Designing a minibinder for a cobalamin biosynthesis protein

How does a small protein hold a surface that is greasy in one place and charged in the next? This site, on the bifunctional adenosylcobalamin biosynthesis protein from Rhodobacterales, mixes leucines and phenylalanines with amides, charged side chains and exposed backbone. A binder must cover the oily parts without stranding polar groups that give up their water.

Target sequence: MSKKFPKLTLILGGANSGKSAFAEKLVISSGMYKNYIATAQAFDDEMQKKIDKHQKDRGGNWNTIEAPLDILPLPKKGIVLIDCLTLWLSNNLLEDKDINTENFINACLDANHVVCVSNETGLGVVPDNYLARKFRTAQGQLNQQVAAQSDLVVQVIAGIPLVLKGELPENIS

Starting 67-residue binder: MREPTPRQLREAEEVREMVEYAGYAVRIQIDPEAAERDPPGTTTFLVRLYDADDPDDPVTSLQLRVR

The predicted pose of the binder on its target:
């Protein structure tokens, strides 16, 4: 019996964990039409050149959507990689905007397949300022709510995936 | 170039703390292009985030405008 690709996936990891590389590998393994939602921003020419180079190196096999603030609506066909929820949240909070997690999750469930990358936080020093505390709470809630609705949750540590929920599709390598 | 006030520096530091808690290394500087256009009493910082220990490979940049 063939295994279905997960409808909603959350990939967690810390800094330099390999979480984005794993998420890209997972999306490539699906064999589907690939949408990449980029939440990174560039406010200087040097950073813009690096974003352009990374997009070029990724190649034309991805439909790239730059959406640092408003990532909805999601593409309805193929598979969507969102890299990453942490920057999406940060971008909005620095603009004094809250995200709507329920709308985001509903959009993910209405799409075909979605893979989200997010940072795992909460193991470091507790921040002693309002903005950092607001971020900590919002990031934790976002990760928990997305994970609850996900079919697959993976934590990437030192490049090694640890499955927390669900099962990896076969042929991921 | 005008020096940021202590309050403006503290606001930039709070953003740095948030971003570091989020898992990124951070460099913050006064945005030199914005400085020519900023009204009196405003400082705009350029904030660059890094996911790796390579200062030549930032993952994003953003502006922090502080009155």
């Amino acid at each position: 019996m063939s295994k279905k690709f997960p409808k909603l996936t959350l990939i967690l990891g810390g800094a330099n964990s390999g979480k984005s590389a794993f998420a890209e590998k997972l999306v490539i393994s699906s064999g589907m039409y690939k949408n990449y939602i980029a939440t990174a921003q560039a406010f200087d020419d040097e950073m813009q050149k690096k974003i352009d180079k990374h997009q070029k190196d990724r190649g034309g096999n991805w439909n790239t959507i730059e959406a640092p603030l408003d990532i909805l609506p999601l593409p309805k066909k193929g598979i969507v990689l969102i890299d990453c929820l942490t920057l999406w949240l940060s971008n909005n909070l620095l603009e004094d905007k809250d995200i709507n997690t329920e709308n985001f999750i509903n959009a993910c469930l209405d799409a075909n397949h979605v893979v989200c990358v997010s940072n795992e936080t909460g193991l470091g020093v507790v921040p002693d300022n309002y903005l950092a505390r607001k971020f900590r709470t919002a990031q934790g809630q976002l990760n928990q709510q997305v994970a609850a609705q996900s079919d697959l949750v993976v934590q990437v540590i030192a490049g090694i995936p640890l499955v927390l929920k669900g099962e990896l599709p076969e042929n991921i390598s | 170039m005008r020096e940021p006030t202590p309050r403006q520096l503290r606001e930039a530091e709070e953003v740095r703390e948030m971003v570091e808690y989020a898992g990124y290394a951070v460099r913050i500087q006064i945005d030199p292009e914005a400085a020519e256009r900023d009204p009196p009493g405003t400082t705009t910082f350029l904030v660059r985030l890094y996911d790796a220990d390579d200062p030549d490979d930032p993952v994003t940049s953003l502006q922090l405008r502080v009155r």

All structures and binding changes here are computed, not measured. Each variant carries substitutions in the binder and is compared with the template, the best design so far.

(1) Variant M18L+A52Q has lower predicted affinity than the template. In the binder's first helix, Met18 lies against target Leu94, Leu131, Ala132 and Phe135. The shorter leucine misses Leu94, while binder Gln52, in a loop, finds no steady partner. Lost reach is a plausible cause.

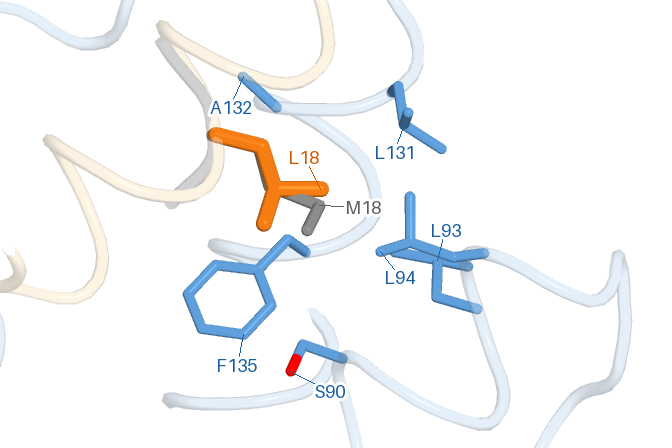
M18L near target Leu94, Leu131 and Phe135, with the old side chain gray, the new one orange and target residues blue. Throughout, dashed lines are the polar contacts of just the one model drawn; the text goes by what most predictions agree on, which may be fewer bonds.

(2) D51M+T60R probably makes no difference to predicted binding. Binder loop residue 51 gives up hydrogen bonds to target Asn16 and a salt bridge to Lys19. On the binder's third strand, Arg60 trades threonine's contacts for target Asn91 and a salt bridge to Glu95. Gains and losses may cancel, and the template stays.

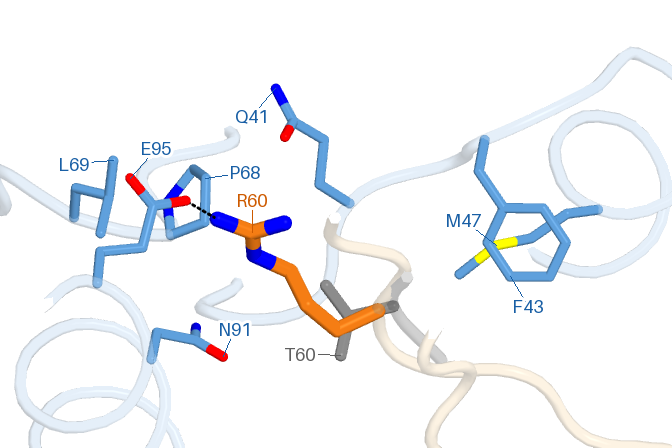
T60R near target Gln41, Asn91 and Glu95, with the old binder laid onto the new pose.

(3) With P58L+L62N, the binder is predicted to bind more strongly. In a binder loop, Leu58 keeps proline's contact with target Met47, adds Glu46 and hydrogen-bonds to Lys50 through its backbone. Binder Asn62 leaves target Phe43 but retains Leu94 and hydrogen-bonds to Asn91, so an amide seems to suit this partly polar spot. Either could be responsible, and both enter the template.

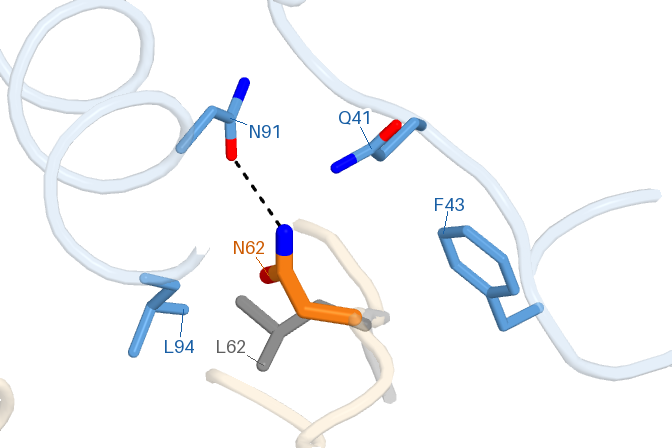
L62N beside target Gln41, Phe43, Asn91 and Leu94.

(4) Predicted affinity for V59L+S61D goes down. Binder residue 59 only grazes the target either way. Binder Ser61 hydrogen-bonds to target Asp44, and although aspartate preserves the neighboring backbone bonds, it puts two negative charges close together. That repulsion may outweigh its added packing.

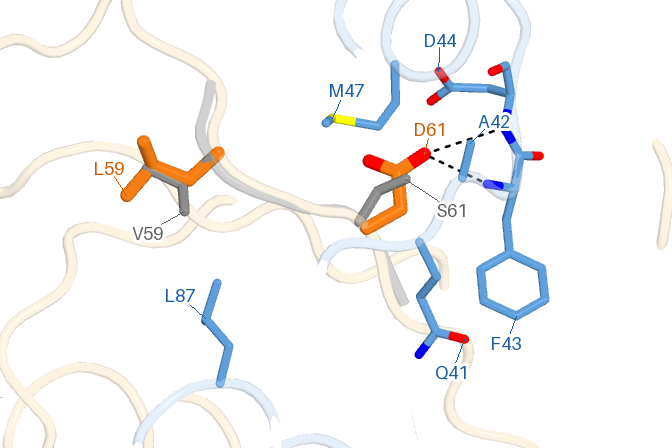
S61D and V59L with target Gln41, Phe43, Asp44 and Met47.

(5) G23H+S61T is expected to reduce binding. Replacing a binder loop glycine, His23 reaches target Ala15 and the Glu120 backbone, while binder Thr61 loses the hydrogen bond to target Asp44. That loss, or strain from replacing a flexible glycine, could cancel the benefit of the new contacts.

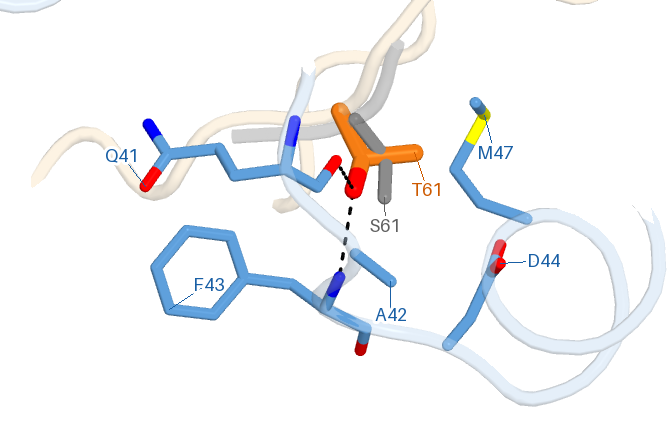
S61T among target Gln41, Phe43, Asp44 and Met47.

(6) Per the model, V59I+T60N probably boosts affinity. Binder Ile59 remains peripheral. Binder Asn60 keeps threonine's hydrogen bond to the target Gln41 backbone and its contact with Leu87, and adds a bond to Asn91. Binder Asn62 now also bonds to target Gln41, and binder Tyr21 to the target Gly122 backbone. The richer polar network is the likeliest explanation, and both substitutions are carried forward.

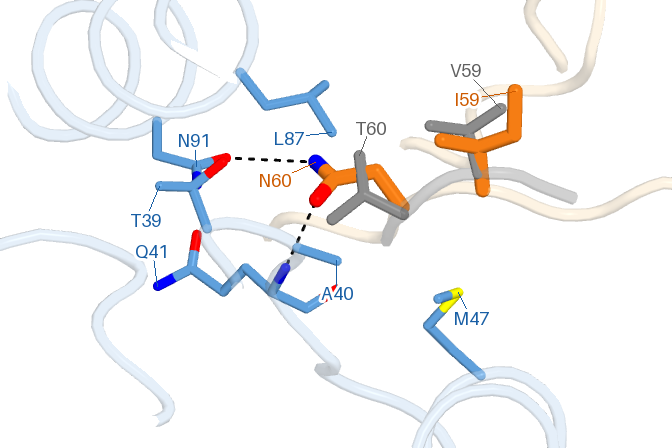
T60N and V59I near target Gln41, Leu87 and Asn91.

(7) Variant E14D+S61T matches the template in predicted affinity and is not adopted. Binder Asp14 touches target Asn129 just as glutamate does. Binder Thr61 again lacks the bond to target Asp44, this time at no evident cost. That points toward G23H as the trouble in variant 5, although the templates differ.

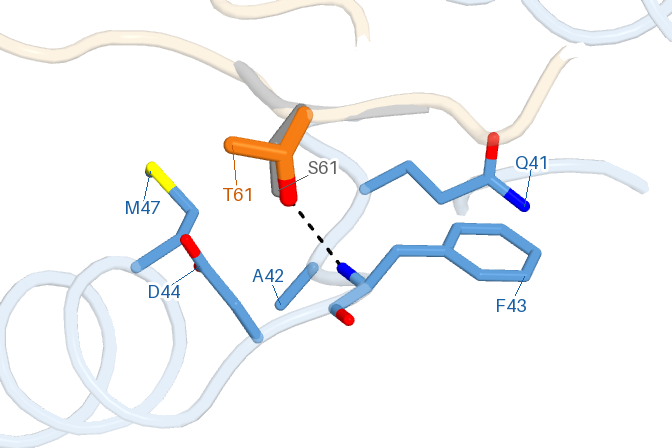
S61T beside target Gln41, Ala42, Phe43 and Asp44.

(8) Y24N+L46H probably impairs binding severely in the model. From a binder loop, Tyr24 rests on target Thr86 and Leu87 and hydrogen-bonds to Asn119, all of which the short asparagine loses. On the binder's second strand, His46 gains a bond to target Asp44 as binder Ser61 loses its own. The missing ring looks the larger loss.

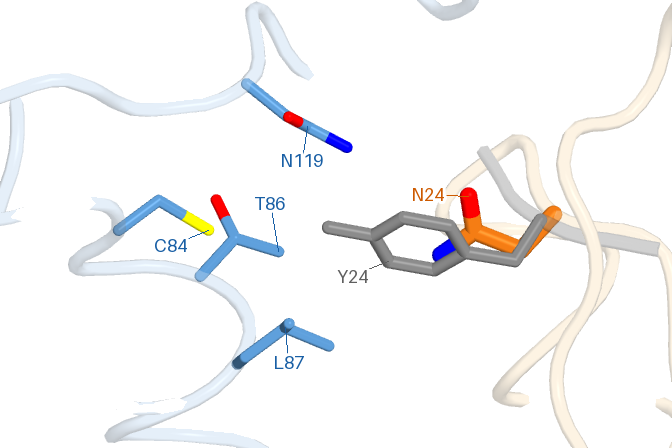
Y24N near target Thr86, Leu87 and Asn119.

(9) The L46V+L58P binder is predicted to bind more weakly. Binder Val46 still touches target Phe43 but no longer Asp44, which also loses its bond to binder Ser61. Restoring binder Pro58 exchanges contact with target Glu46 for Lys50. Leucine's reach may help at either position.

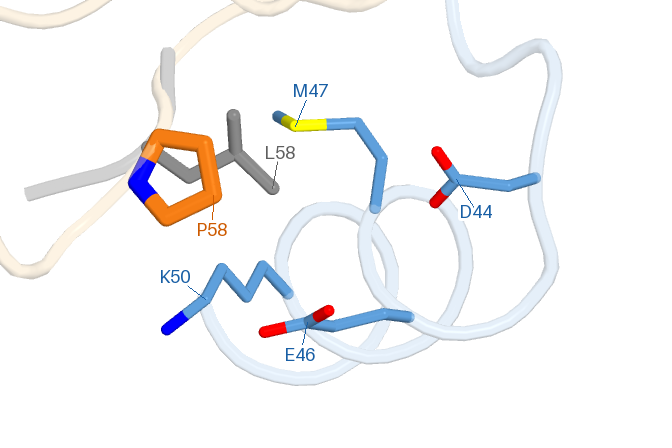
L58P facing target Glu46, Met47 and Lys50.

(10) Predicted affinity for Y21T+L64M drops. Tyr21, on the binder's first helix, spreads across target Thr121, Gly122, Val126, Pro127, Phe135 and Arg136 and bonds to the Gly122 backbone. Threonine only skims this hollow. Binder residue 64 has little contact to lose, so the unfilled space is the probable cause.

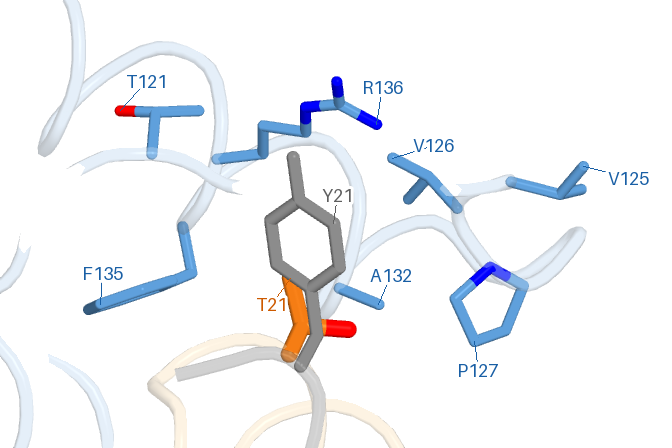
Y21T with target Thr121, Pro127, Phe135 and Arg136.

(11) G23T+R48L sharply reduces computed binding, and the model cannot place the binder reliably. In the template, binder Gly23 sits near target Ala15 and Asn119, and Arg48, on the binder's second strand, forms a salt bridge with target Asp44. Leucine cannot supply that charge, and threonine may distort the loop, but there are no dependable contacts to check.

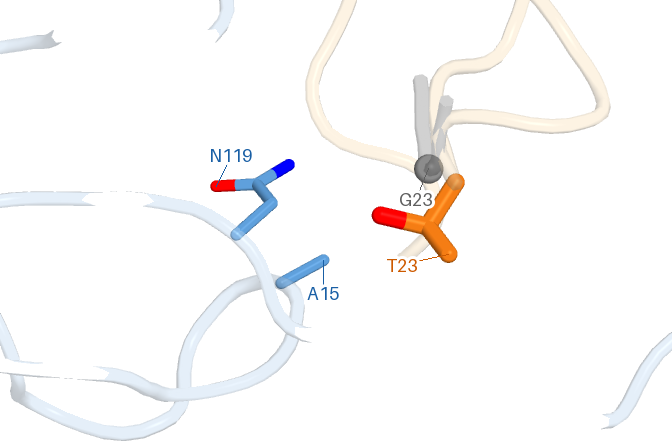
G23T near target Ala15 and Asn119.

(12) Per the model, M18V+R48E probably lowers affinity a great deal. Binder Val18, like leucine earlier, falls short of target Leu94. Binder Glu48 replaces a salt bridge with a negative charge beside target Asp44 and Glu46. Poorer packing and repulsion likely compound each other.

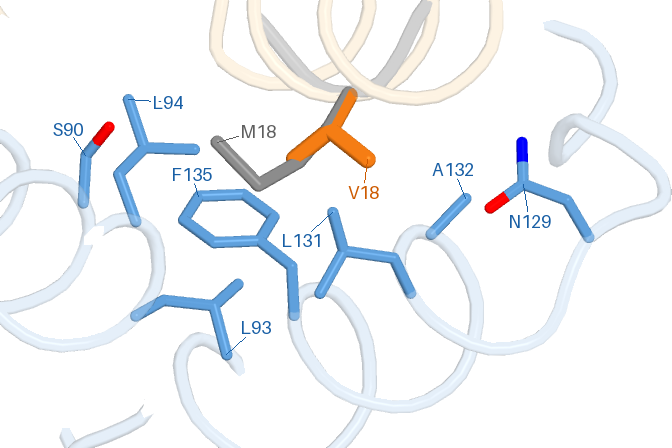
M18V among target Leu94, Leu131, Ala132 and Phe135.

(13) Variant E17Q+E33A is level with the template in predicted affinity. Binder Gln17 retains contact with target Pro127 and the hydrogen bond to Asn129, suggesting that charge is dispensable here. Residue 33, on the binder's second helix, has no steady target contact. Binder Tyr21 loses its bond to target Gly122 without apparent penalty. The template is unchanged.

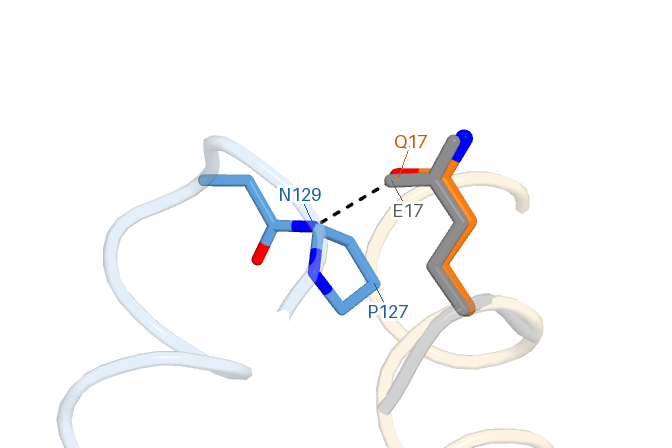
E17Q beside target Pro127 and Asn129.

(14) G23L+N60F is predicted to impair binding greatly, leaving no trustworthy model of the complex. Phenylalanine cannot reproduce the side-chain hydrogen bonding of binder Asn60 between target Gln41 and Asn91. Binder Gly23 is also replaced again, so the blame cannot be divided.

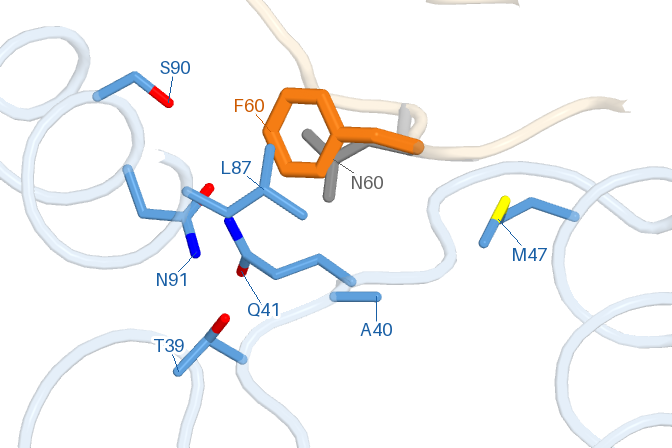
N60F near target Gln41, Leu87 and Asn91.

(15) With A22P+N60Y, the binder is expected to bind far more weakly, and its placement is again uncertain. Binder Ala22 touches target Phe135 and bonds to Asn119 through its backbone, and proline could disturb this end of the helix. Binder Tyr60 may fit poorly between target Gln41 and Asn91, though size alone is a doubtful explanation given the arginine in variant 2.

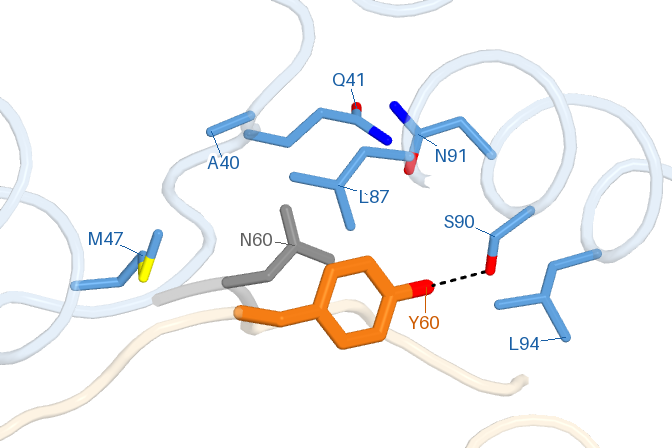
N60Y with target Gln41, Leu87, Ser90 and Asn91.

(16) Predicted affinity for Y24Q+A52P falls. Binder Gln24 merely brushes target Asn119 and leaves Thr86 and Leu87, while binder Pro52 settles against target Ala15. A longer amide apparently still cannot stand in for the ring.

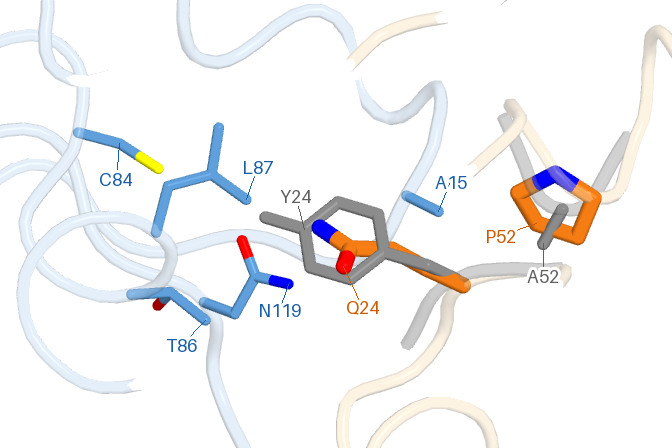
Y24Q and A52P near target Ala15, Thr86, Leu87 and Asn119.

(17) Y24L+A52M reduces modelled binding by a wide margin. Binder Leu24 hardly reaches target Leu87 and has no hydroxyl to offer Asn119. Binder Met52, like alanine, only grazes target Ala15. Taken with the amides, this suggests that binder position 24 needs both a broad surface and a polar tip.

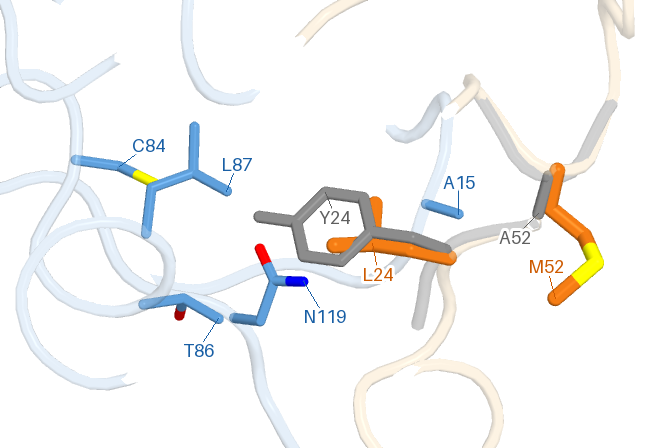
Y24L and A52M near target Ala15, Leu87 and Asn119.

(18) Per the model, D51I+Q63R probably weakens affinity. Binder Asp51 makes little contact in this template, and isoleucine adds packing with target Ala15 and Asn16. Arg63, on the binder's third strand, keeps glutamine's contact with target Phe43. However, the salt bridge from binder Asp57 to target Lys50 disappears, which may outweigh the gains.

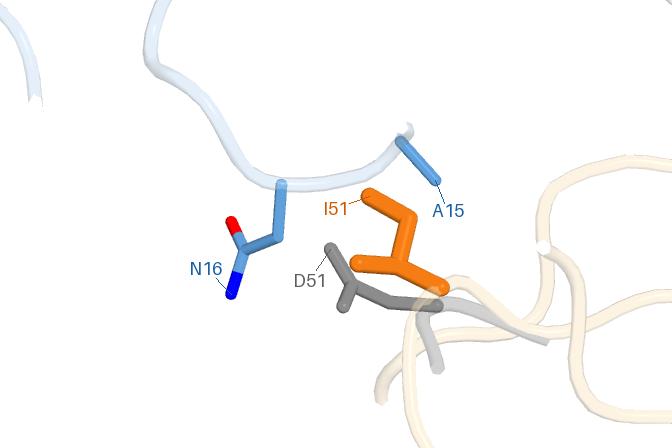
D51I beside target Ala15 and Asn16.

(19) Variant D57R+Q63K has decreased predicted affinity. Binder Arg57 cannot pair with target Lys50 as aspartate does and finds no other partner, while binder Lys63 still lies on target Phe43. This variant and the previous one both lose that salt bridge and both put a positive charge at binder position 63, so either could be at fault.

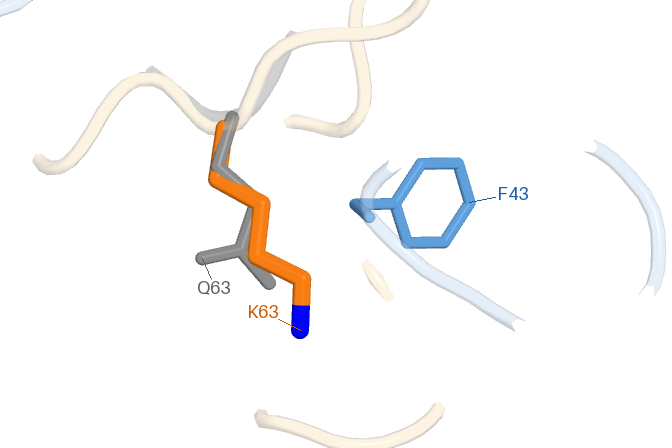
Q63K next to target Phe43.

The best design is variant 6, which carries P58L+V59I+T60N+L62N. It is predicted to bind far better than the starting binder, and its interface is modelled with confidence.

Final sequence: MREPTPRQLREAEEVREMVEYAGYAVRIQIDPEAAERDPPGTTTFLVRLYDADDPDDLINSNQLRVR

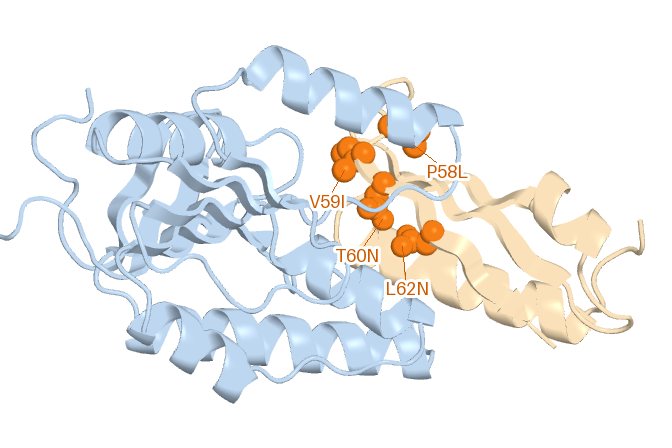
The final complex, with the target pale blue, the binder pale orange and side chains that differ from the start as orange spheres.

What does this target want? Since substitutions come in pairs, preferences at single positions are inferences. On the binder's first helix and the following loop, the predictions favor large side chains with reach: Met18 spanning target Leu94 to Phe135, Tyr21 filling the hollow by target Pro127 and Arg136, and Tyr24 covering target Leu87 while bonding to Asn119. Between them, binder Ala22 and Gly23 are best left small.

On the binder's third strand, the predictions favor compact polar residues: Asn60 and Asn62 to engage target Gln41 and Asn91, and serine or threonine at 61, whose backbone pairs with target Gln41. Leucines at binder positions 46 and 58 cover target Phe43 and Met47, and complementary charges pair binder Arg48 with target Asp44 and binder Asp57 with target Lys50. Binder positions 14 and 17 appear to tolerate conservative changes.

The predictions argue against shortening Met18 or replacing either interface tyrosine, against proline at binder position 22, bulk at 23 or aromatic rings at 60, and against negative charge at binder positions 48 and 61, next to the target's Asp44.